A Worked Example: Changing an Antibody Fv Against a TUDOR Domain Protein

The most distinctive feature of this site is a glutamate near the start of the target chain, an acidic residue in a loop that the antibody's heavy chain surrounds from several directions. The target is the hypervirulence associated protein TUDOR domain-containing protein from Dikarya, and the binder is an antibody Fv, a heavy-chain variable domain paired with a light-chain one. Every structure and every binding outcome below comes from calculation; none was measured at the bench.

Target sequence: MSSPKYMEGQKVEYHPIGGEHSSRTSTSTGKIIRVITEPDAAGSARVTVNASPHDPRYEIENDNTGKRSAVKEDNIERAIE

Starting design, heavy chain and light chain: VH: QVQLQQSRAELARPGASVKMSCKASGYIFAVNAMQWVKQRPGQALEWIGYIMPFNGKAKNNQKFKDKATLTADKSSSTAYMQLSSLTSDDSAVYYCARGLYSSGYWGQGTTLTVSS VL: DIVLTQSPAILSVTPGDSVSLSCRASQSVLASLHWYQQRSHESPRLLITYASDLASGIPSRFSGNGSGTDFTLNINSVETEDFGMYFCQQGYDPPLTFGGGTKLEIK

Predicted starting complex, target first:
């Protein structure tokens, strides 16, 4: 069973908009401020995400805008140091 | 349902050490930081530090660097805090709380009483 | 260390009143300012994260605003369950300091 690949405090390169976004080349950078593994409100818009231990969400503060949004693991390209 | 279950109240003598625990359930322990907070009766909350269980790295408030040692055991999903060289000033309730920057889930607190 | 100064220290109100609690930081913490409620003999409870984001399960009568150094927690129409201590906490730069608290008490 897979576990979360990323942890709180990591800087990442990611796609802020999920779904069909993955076919585009644009990415952003940000800091993971929470790893969500239970249903909870997330992001600046306070959207409930249906996270679980095997389907986590990553709440990320965007480096350029300061906005917080939650994304699926597949939307994270890599950790940056 | 995220839960943080803290160990029982402790009674200790000055000069002794105690190690208290915080058992986590309902989330992935390794990737979420665990904070520790001190509260003396009638006083404000005081940040001790945090531990990141994934890599075992801790960040301590300088005030507590010789007082508190933070560790974590990923296999048991348990965070630990050891307080050394106890004095009466260490008498307080100690909380564990999940999160690196803010804390949405808190343990019930462990009361430490240090008396001669 | 970033010092958080809360005012007033004590706020005496009647249920139904609307109130505002202040937290001032000694230097900018951007939006990384969080509010907690602590009722007598209980653990703290997160109310507001990142200055204005309402935590899950918190009634909408609670709201927060501010950025930088000046922050406000608002309670619209205080209910009897709201009496207790309120703390702000900054998550910007370790040590992650707390304010001294505001006691909300019944008049």

Residues are numbered sequentially along each chain as shown, not by an antibody numbering scheme. The glutamate is target Glu8. In the starting model, heavy-chain Val31 and Ala33 in CDR-H1 and Leu100 in CDR-H3 form backbone hydrogen bonds with it, while heavy-chain Asn32 and Met52 rest against it. Heavy-chain Arg98 makes a salt bridge with target Glu38, though it also lies near the like-charged Arg34. The light chain covers a different patch through CDR-L2: Tyr50 lies on target Ile33 and Arg68, Asp53 pairs with Arg68, Leu54 bonds through its backbone to Arg46, and Ser56 bonds to Asp40 and Ala41. Each mutant below is compared with the parent, the best design so far.

The first change is heavy-chain N32Y, in CDR-H1. The binder with N32Y should bind the target less avidly than the parent, according to the prediction. Asn32 packs against target Glu8. Tyr32 keeps that contact, adds packing on target Val35 and gains a side-chain hydrogen bond to the Val35 backbone. The modelled pose shifts, however, and contacts disappear elsewhere: the salt bridge from heavy-chain Arg98 to Glu38, and the contacts of light-chain Asp53 and Leu54 with Arg46. A plausible reading is that the larger ring gains locally but disturbs the fit around it. The parent is unchanged.

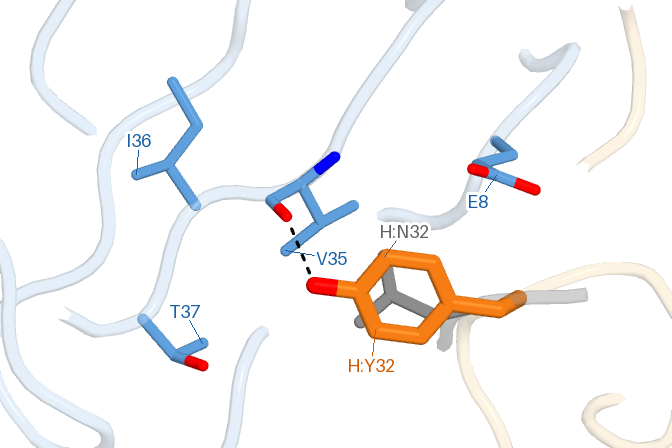
Heavy-chain N32Y, with the old side chain in gray, the new one in orange, and target residues Glu8, Val35, Ile36 and Thr37 in blue. Only one of the repeated predictions is pictured each time, with dashes for its possible hydrogen bonds; the discussion ignores those that don't recur across predictions.

Here heavy-chain F54W, in CDR-H2, is examined. Binding to the target is predicted to be enhanced by it. Phe54 sits on target Met7, a flexible, greasy side chain. Trp54 keeps Met7 and also reaches Glu8, and heavy-chain Tyr101 gains a contact with target Gly9. The likely reason is size: tryptophan offers a broader aromatic surface than phenylalanine, enough to cover both neighbors. F54W is carried forward, and this mutant becomes the new parent.

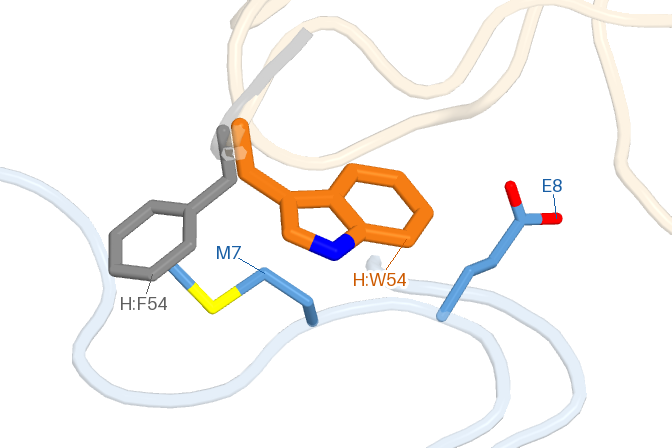
Heavy-chain F54W beside target residues Met7 and Glu8.

Attention moves to the light chain, where Y50N alters CDR-L2. Scored against the parent, the Y50N mutant is predicted to be detrimental, by a large margin. Tyr50 lays its ring across target Ile33 and Arg68. Asn50 still touches Arg68 but loses Ile33. The salt bridge between light-chain Asp53 and Arg68 also vanishes, as does the contact of heavy-chain Asn32 with Glu8. A short, polar amide is probably a poor substitute for an aromatic ring over a hydrophobic isoleucine. The parent keeps Tyr50.

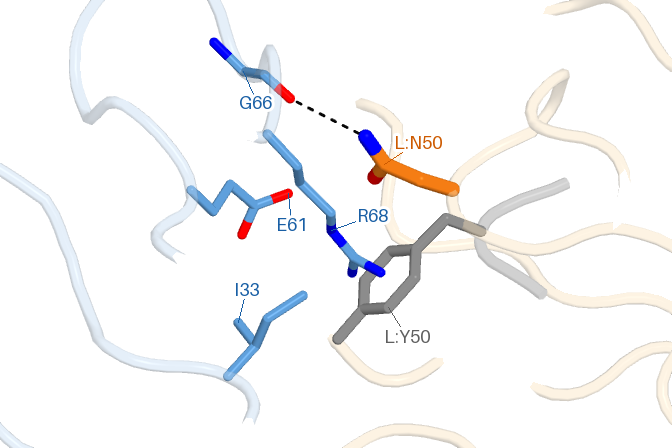
Light-chain Y50N, shown with target residues Ile33, Glu61, Gly66 and Arg68.

The same position is next given a much closer relative of tyrosine, in light-chain Y50F. This change may render the binder, relative to the parent, about equally potent at binding the target, as far as the model can tell. Phenylalanine is tyrosine without its hydroxyl group, and Phe50 packs against Ile33 and Arg68 just as Tyr50 does. The inference is that the ring does the work here and the hydroxyl contributes little. With no predicted gain, the change is not adopted.

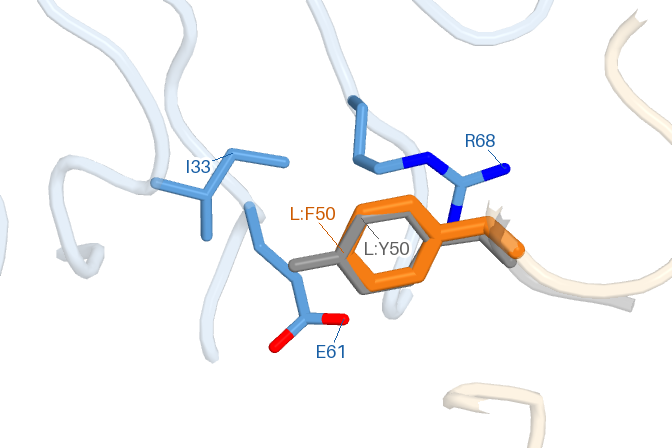
Light-chain Y50F with target residues Ile33, Glu61 and Arg68.

Heavy-chain G99I places a branched, hydrophobic side chain in CDR-H3, between Arg98 and Leu100. Carrying G99I, the binder forms an interaction with the target that is predicted to be far weaker than that of the parent. Gly99 has only a slight contact with target Glu8. For the mutant, the model settles on no trustworthy placement of the binder, so there are no new contacts to interpret. Glycine has no side chain and an unusually flexible backbone, so the bulk of isoleucine may be hard to accommodate in this loop. Gly99 stays.

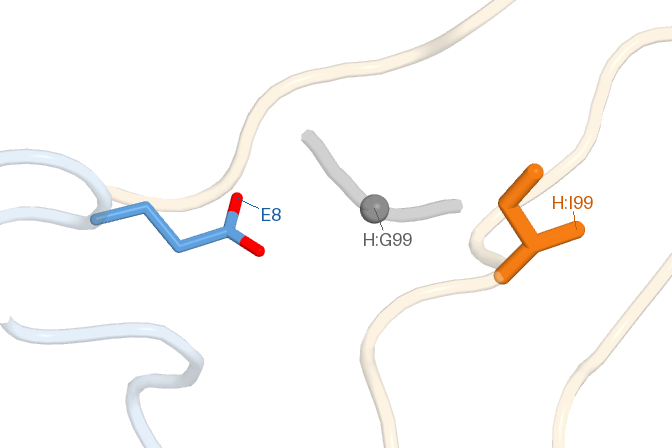
Heavy-chain G99I, with the mutant laid onto the earlier design's pose near target residue Glu8.

Two residues along the same loop, heavy-chain Y101N replaces an aromatic side chain with a small polar one. The binder with Y101N should bind the target less avidly than the parent, by the computed ranking. Tyr101 lies over target Gly9, Lys31 and Ile33. Asn101 holds no lasting contact with the target. The simplest inference is that asparagine is too small and too polar to replace the ring's broad surface. The change is set aside.

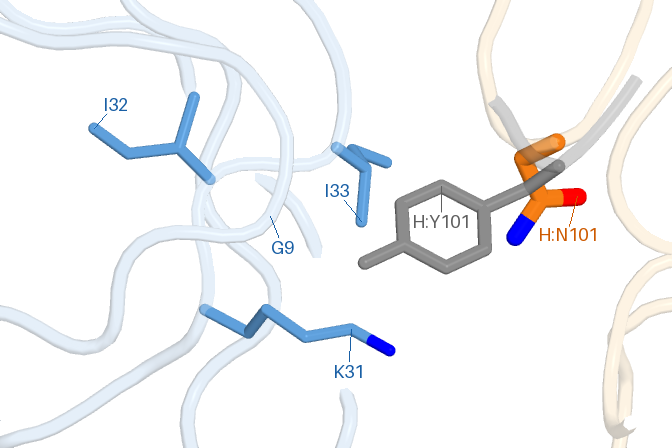
Heavy-chain Y101N near target residues Gly9, Lys31, Ile32 and Ile33.

Here heavy-chain Y101T is examined, at the same CDR-H3 position. Binding to the target is predicted to be diminished by it. Threonine keeps a hydroxyl group and adds a methyl, but it has no ring. As with asparagine, the contacts with Gly9, Lys31 and Ile33 are all lost. Keeping a hydroxyl is evidently not enough in the model, which again suggests that the missing aromatic surface matters. The parent retains Tyr101.

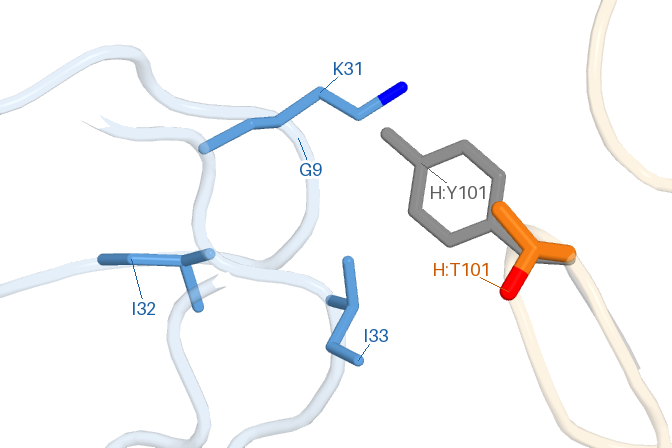
Heavy-chain Y101T near target residues Gly9, Lys31, Ile32 and Ile33.

Heavy-chain Y101W keeps an aromatic side chain at this position but makes it larger. Scored against the parent, the Y101W mutant is predicted to be detrimental. Trp101 touches the same three target residues as Tyr101, namely Gly9, Lys31 and Ile33. The one recorded loss lies elsewhere, where heavy-chain Asn32 no longer rests on Glu8. The extra size may strain the surrounding fit, but the contacts alone do not settle the matter. Tyrosine remains in place.

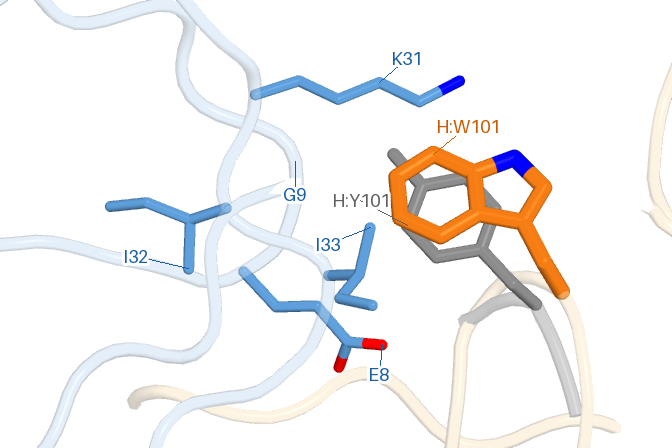
Heavy-chain Y101W with target residues Glu8, Gly9, Lys31, Ile32 and Ile33.

Heavy-chain A33V returns to CDR-H1 and enlarges a small side chain facing target Glu8. It may render the binder, relative to the parent, less potent at binding the target, the model predicts. Ala33 bonds to Glu8 through its backbone. Val33 keeps that bond and adds packing on Glu8, while heavy-chain Arg98 gains a hydrogen bond to the Val35 backbone and Tyr101 gains one to Lys31. Against these, Tyr101 loses Gly9. On contacts alone the mutant looks well furnished, so the result is not explained by them; crowding by the bulkier side chain is one possibility. Ala33 stays.

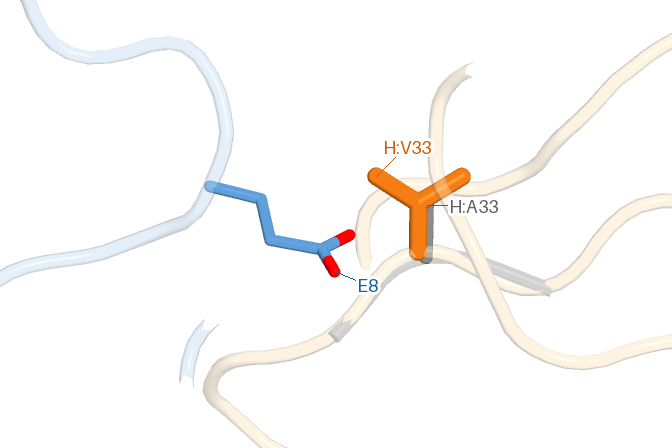
Heavy-chain A33V beside target residue Glu8.

The same alanine is then replaced by the largest natural side chain, in heavy-chain A33W. Carrying A33W, the binder forms an interaction with the target that is predicted to be far weaker than that of the parent. Trp33 keeps the backbone bond to Glu8, packs against that residue and adds a side-chain hydrogen bond to its backbone. Heavy-chain Met52 gains Met7, but Trp54 loses Glu8 and Tyr101 loses Gly9. Tryptophan probably takes up space that its neighbors need. The change is not kept.

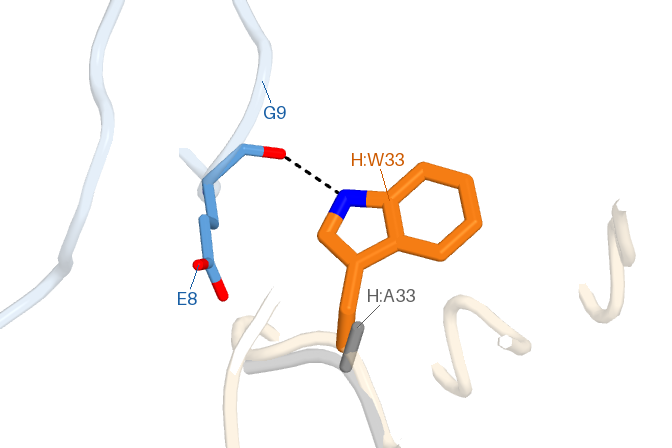
Heavy-chain A33W with target residues Glu8 and Gly9.

Light-chain Y50A trims the CDR-L2 tyrosine to a single methyl group. The binder with Y50A should bind the target far less avidly than the parent, by prediction. Ala50 keeps no lasting contact with the target, so both Ile33 and Arg68 lose their partner. Light-chain Ser32 and Thr49 gain hydrogen bonds to Glu61 and Arg68, and Asp53 gains packing on Ser44, but Asp53 gives up its salt bridge with Arg68. Heavy-chain Val2 and Asn32 also lose their contacts with Glu38 and Glu8. The new polar bonds apparently do not make up for the missing ring. Tyr50 remains.

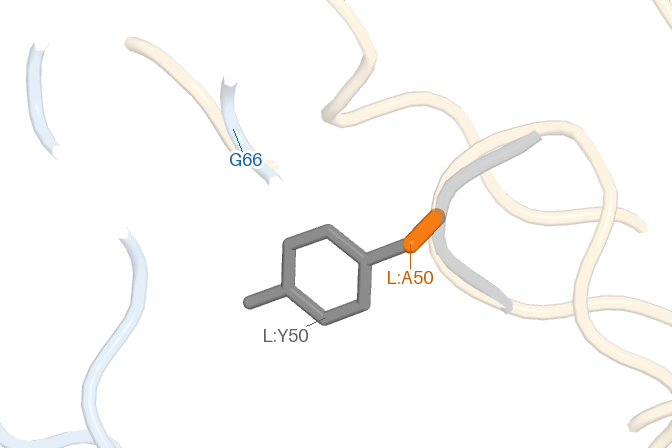
Light-chain Y50A, with the old binder laid onto the new pose near target residue Gly66.

Here heavy-chain I28T, at the start of CDR-H1, is examined. Binding to the target is predicted to be enhanced by it. Ile28 packs against target Pro4, Thr37 and Pro53 and bonds through its backbone to Thr37. Thr28 gives up Pro53 but keeps the other contacts, and it adds a hydrogen bond from its side chain to Thr37. Threonine is close to isoleucine in shape yet carries a hydroxyl, which likely suits a polar neighbor such as Thr37. I28T is carried forward, so the parent now holds both Thr28 and Trp54.

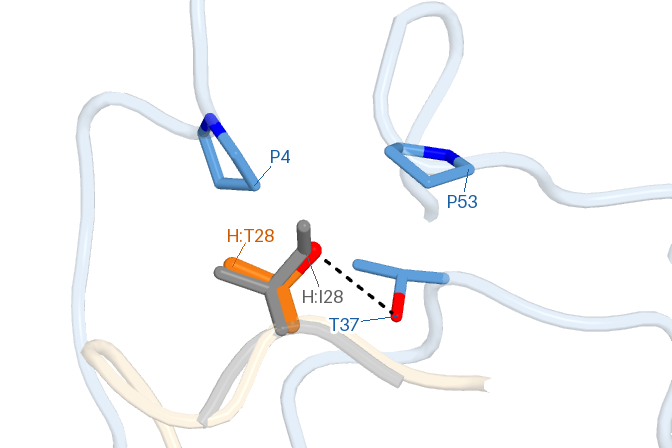
Heavy-chain I28T near target residues Pro4, Thr37 and Pro53.

Heavy-chain M52Y changes a CDR-H2 residue that touched Met7 and Glu8 in the starting model but has no lasting target contact in the present parent. Scored against that parent, the M52Y mutant is predicted to be detrimental, by a large margin. Tyr52 makes no lasting contact either. The recorded losses are indirect: heavy-chain Asn32 leaves Glu8, and Tyr101 leaves Gly9. Tyrosine's rigid ring may disturb the neighboring loops, but these contacts do not fully account for so large a drop. Met52 is retained.

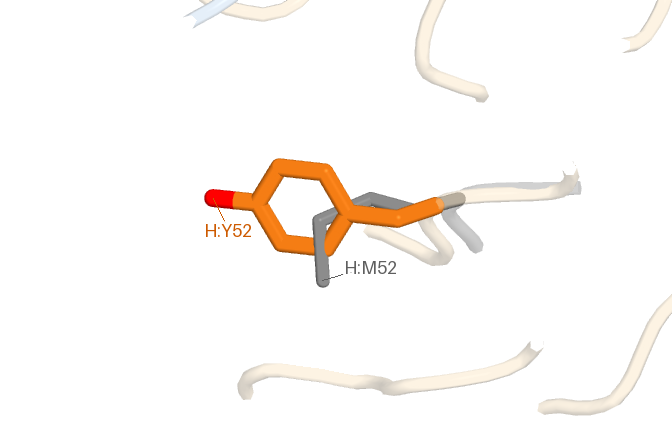
Heavy-chain M52Y, with no target residue close enough to be drawn.

Light-chain A31D introduces a negative charge into CDR-L1. It may render the binder, relative to the parent, less potent at binding the target, by the computed ranking. Ala31 has no lasting target contact. Asp31 forms a salt bridge with target Arg68, but it also lies near Glu61, whose charge is the same as its own. Heavy-chain Tyr101 loses Gly9 as well. Repulsion from Glu61 plausibly offsets the attraction to Arg68, which light-chain Asp53 already engages. The alanine stays.

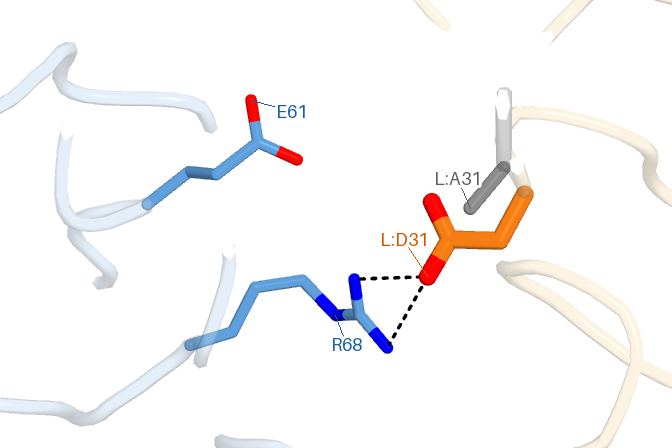
Light-chain A31D with target residues Glu61 and Arg68.

Light-chain A55E also adds an acidic side chain, this time in CDR-L2. Carrying A55E, the binder forms an interaction with the target that is predicted to be weaker than that of the parent. Ala55 has only a marginal contact with target Arg46, whereas Glu55 forms a salt bridge with it. Opposite charges should attract, and no lost contact is recorded, so the contacts do not explain the result. It is a useful reminder that a new salt bridge does not guarantee a better prediction. Ala55 is kept.

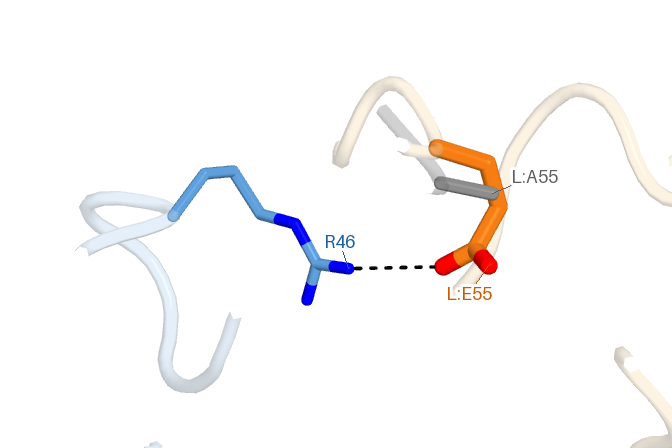
Light-chain A55E beside target residue Arg46.

Heavy-chain N32Y now appears again, tested in a parent that carries Trp54 and Thr28. The binder with N32Y should bind the target far less avidly than this parent, the model predicts. Here Asn32 already packs against Glu8 and bonds through its side chain to the Val35 backbone. Tyr32 keeps both interactions and adds only packing on Val35. Meanwhile heavy-chain Val2 loses Glu38, and Thr28 loses both its backbone bond to Thr37 and its packing there. As before, the larger ring seems to cost more around it than it gains. Asn32 stays.

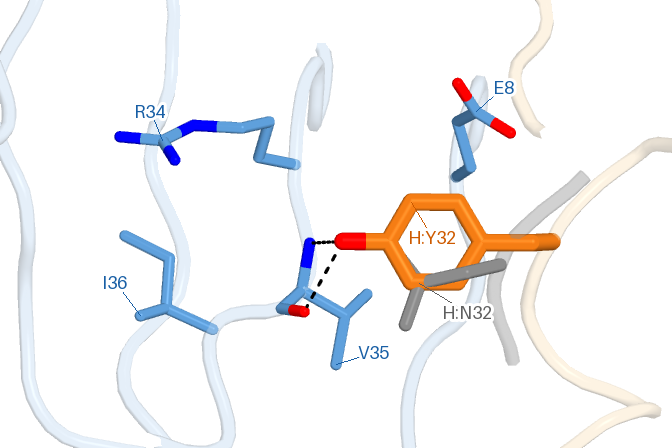
Heavy-chain N32Y with target residues Glu8, Arg34, Val35 and Ile36.

The series ends with the parent unchanged, so the best design is the starting antibody with heavy-chain I28T/F54W. It is predicted to bind far better than the starting design, although confidence in its modelled interface is only moderate.

Final design, heavy chain and light chain: VH: QVQLQQSRAELARPGASVKMSCKASGYTFAVNAMQWVKQRPGQALEWIGYIMPWNGKAKNNQKFKDKATLTADKSSSTAYMQLSSLTSDDSAVYYCARGLYSSGYWGQGTTLTVSS VL: DIVLTQSPAILSVTPGDSVSLSCRASQSVLASLHWYQQRSHESPRLLITYASDLASGIPSRFSGNGSGTDFTLNINSVETEDFGMYFCQQGYDPPLTFGGGTKLEIK

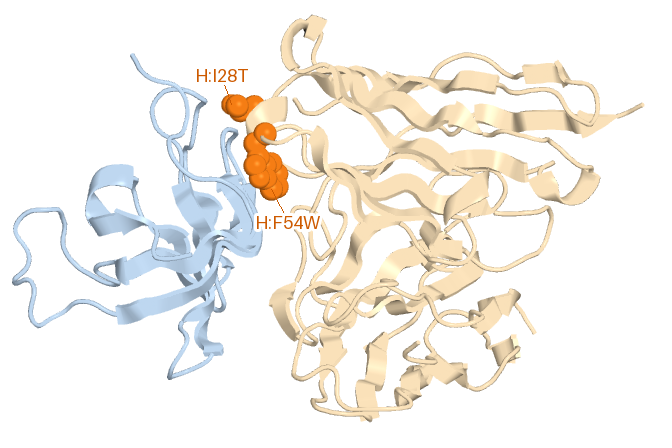
The whole final complex, with the target in pale blue, the binder in pale orange, and the side chains that differ from the starting design as orange spheres.

Taken together, the predictions favor a binder that surrounds target Glu8 with close-fitting heavy-chain loops and covers Ile33 and Arg68 from the light chain. At heavy-chain position 54, a broad aromatic side chain is favored, with tryptophan over phenylalanine beside Met7 and Glu8. At position 28, threonine is favored over isoleucine, apparently because it can bond to Thr37 while still packing. Position 101 favors tyrosine: asparagine and threonine lose the surface over Gly9, Lys31 and Ile33, and tryptophan keeps those contacts yet still ranks lower. Light-chain position 50 needs an aromatic ring, and tyrosine and phenylalanine serve about equally well.

Other positions favor restraint. Heavy-chain Ala33 is best left small, Asn32 is preferred to tyrosine in both parents tested, and Gly99 and Met52 did not tolerate the one replacement tried at each. On the light chain, added acidic groups at positions 31 and 55 are disfavored even though each finds an arginine to pair with. The broader lesson is to judge a change by the whole interface, since several mutants gain a contact at the altered residue and are still predicted to bind less well.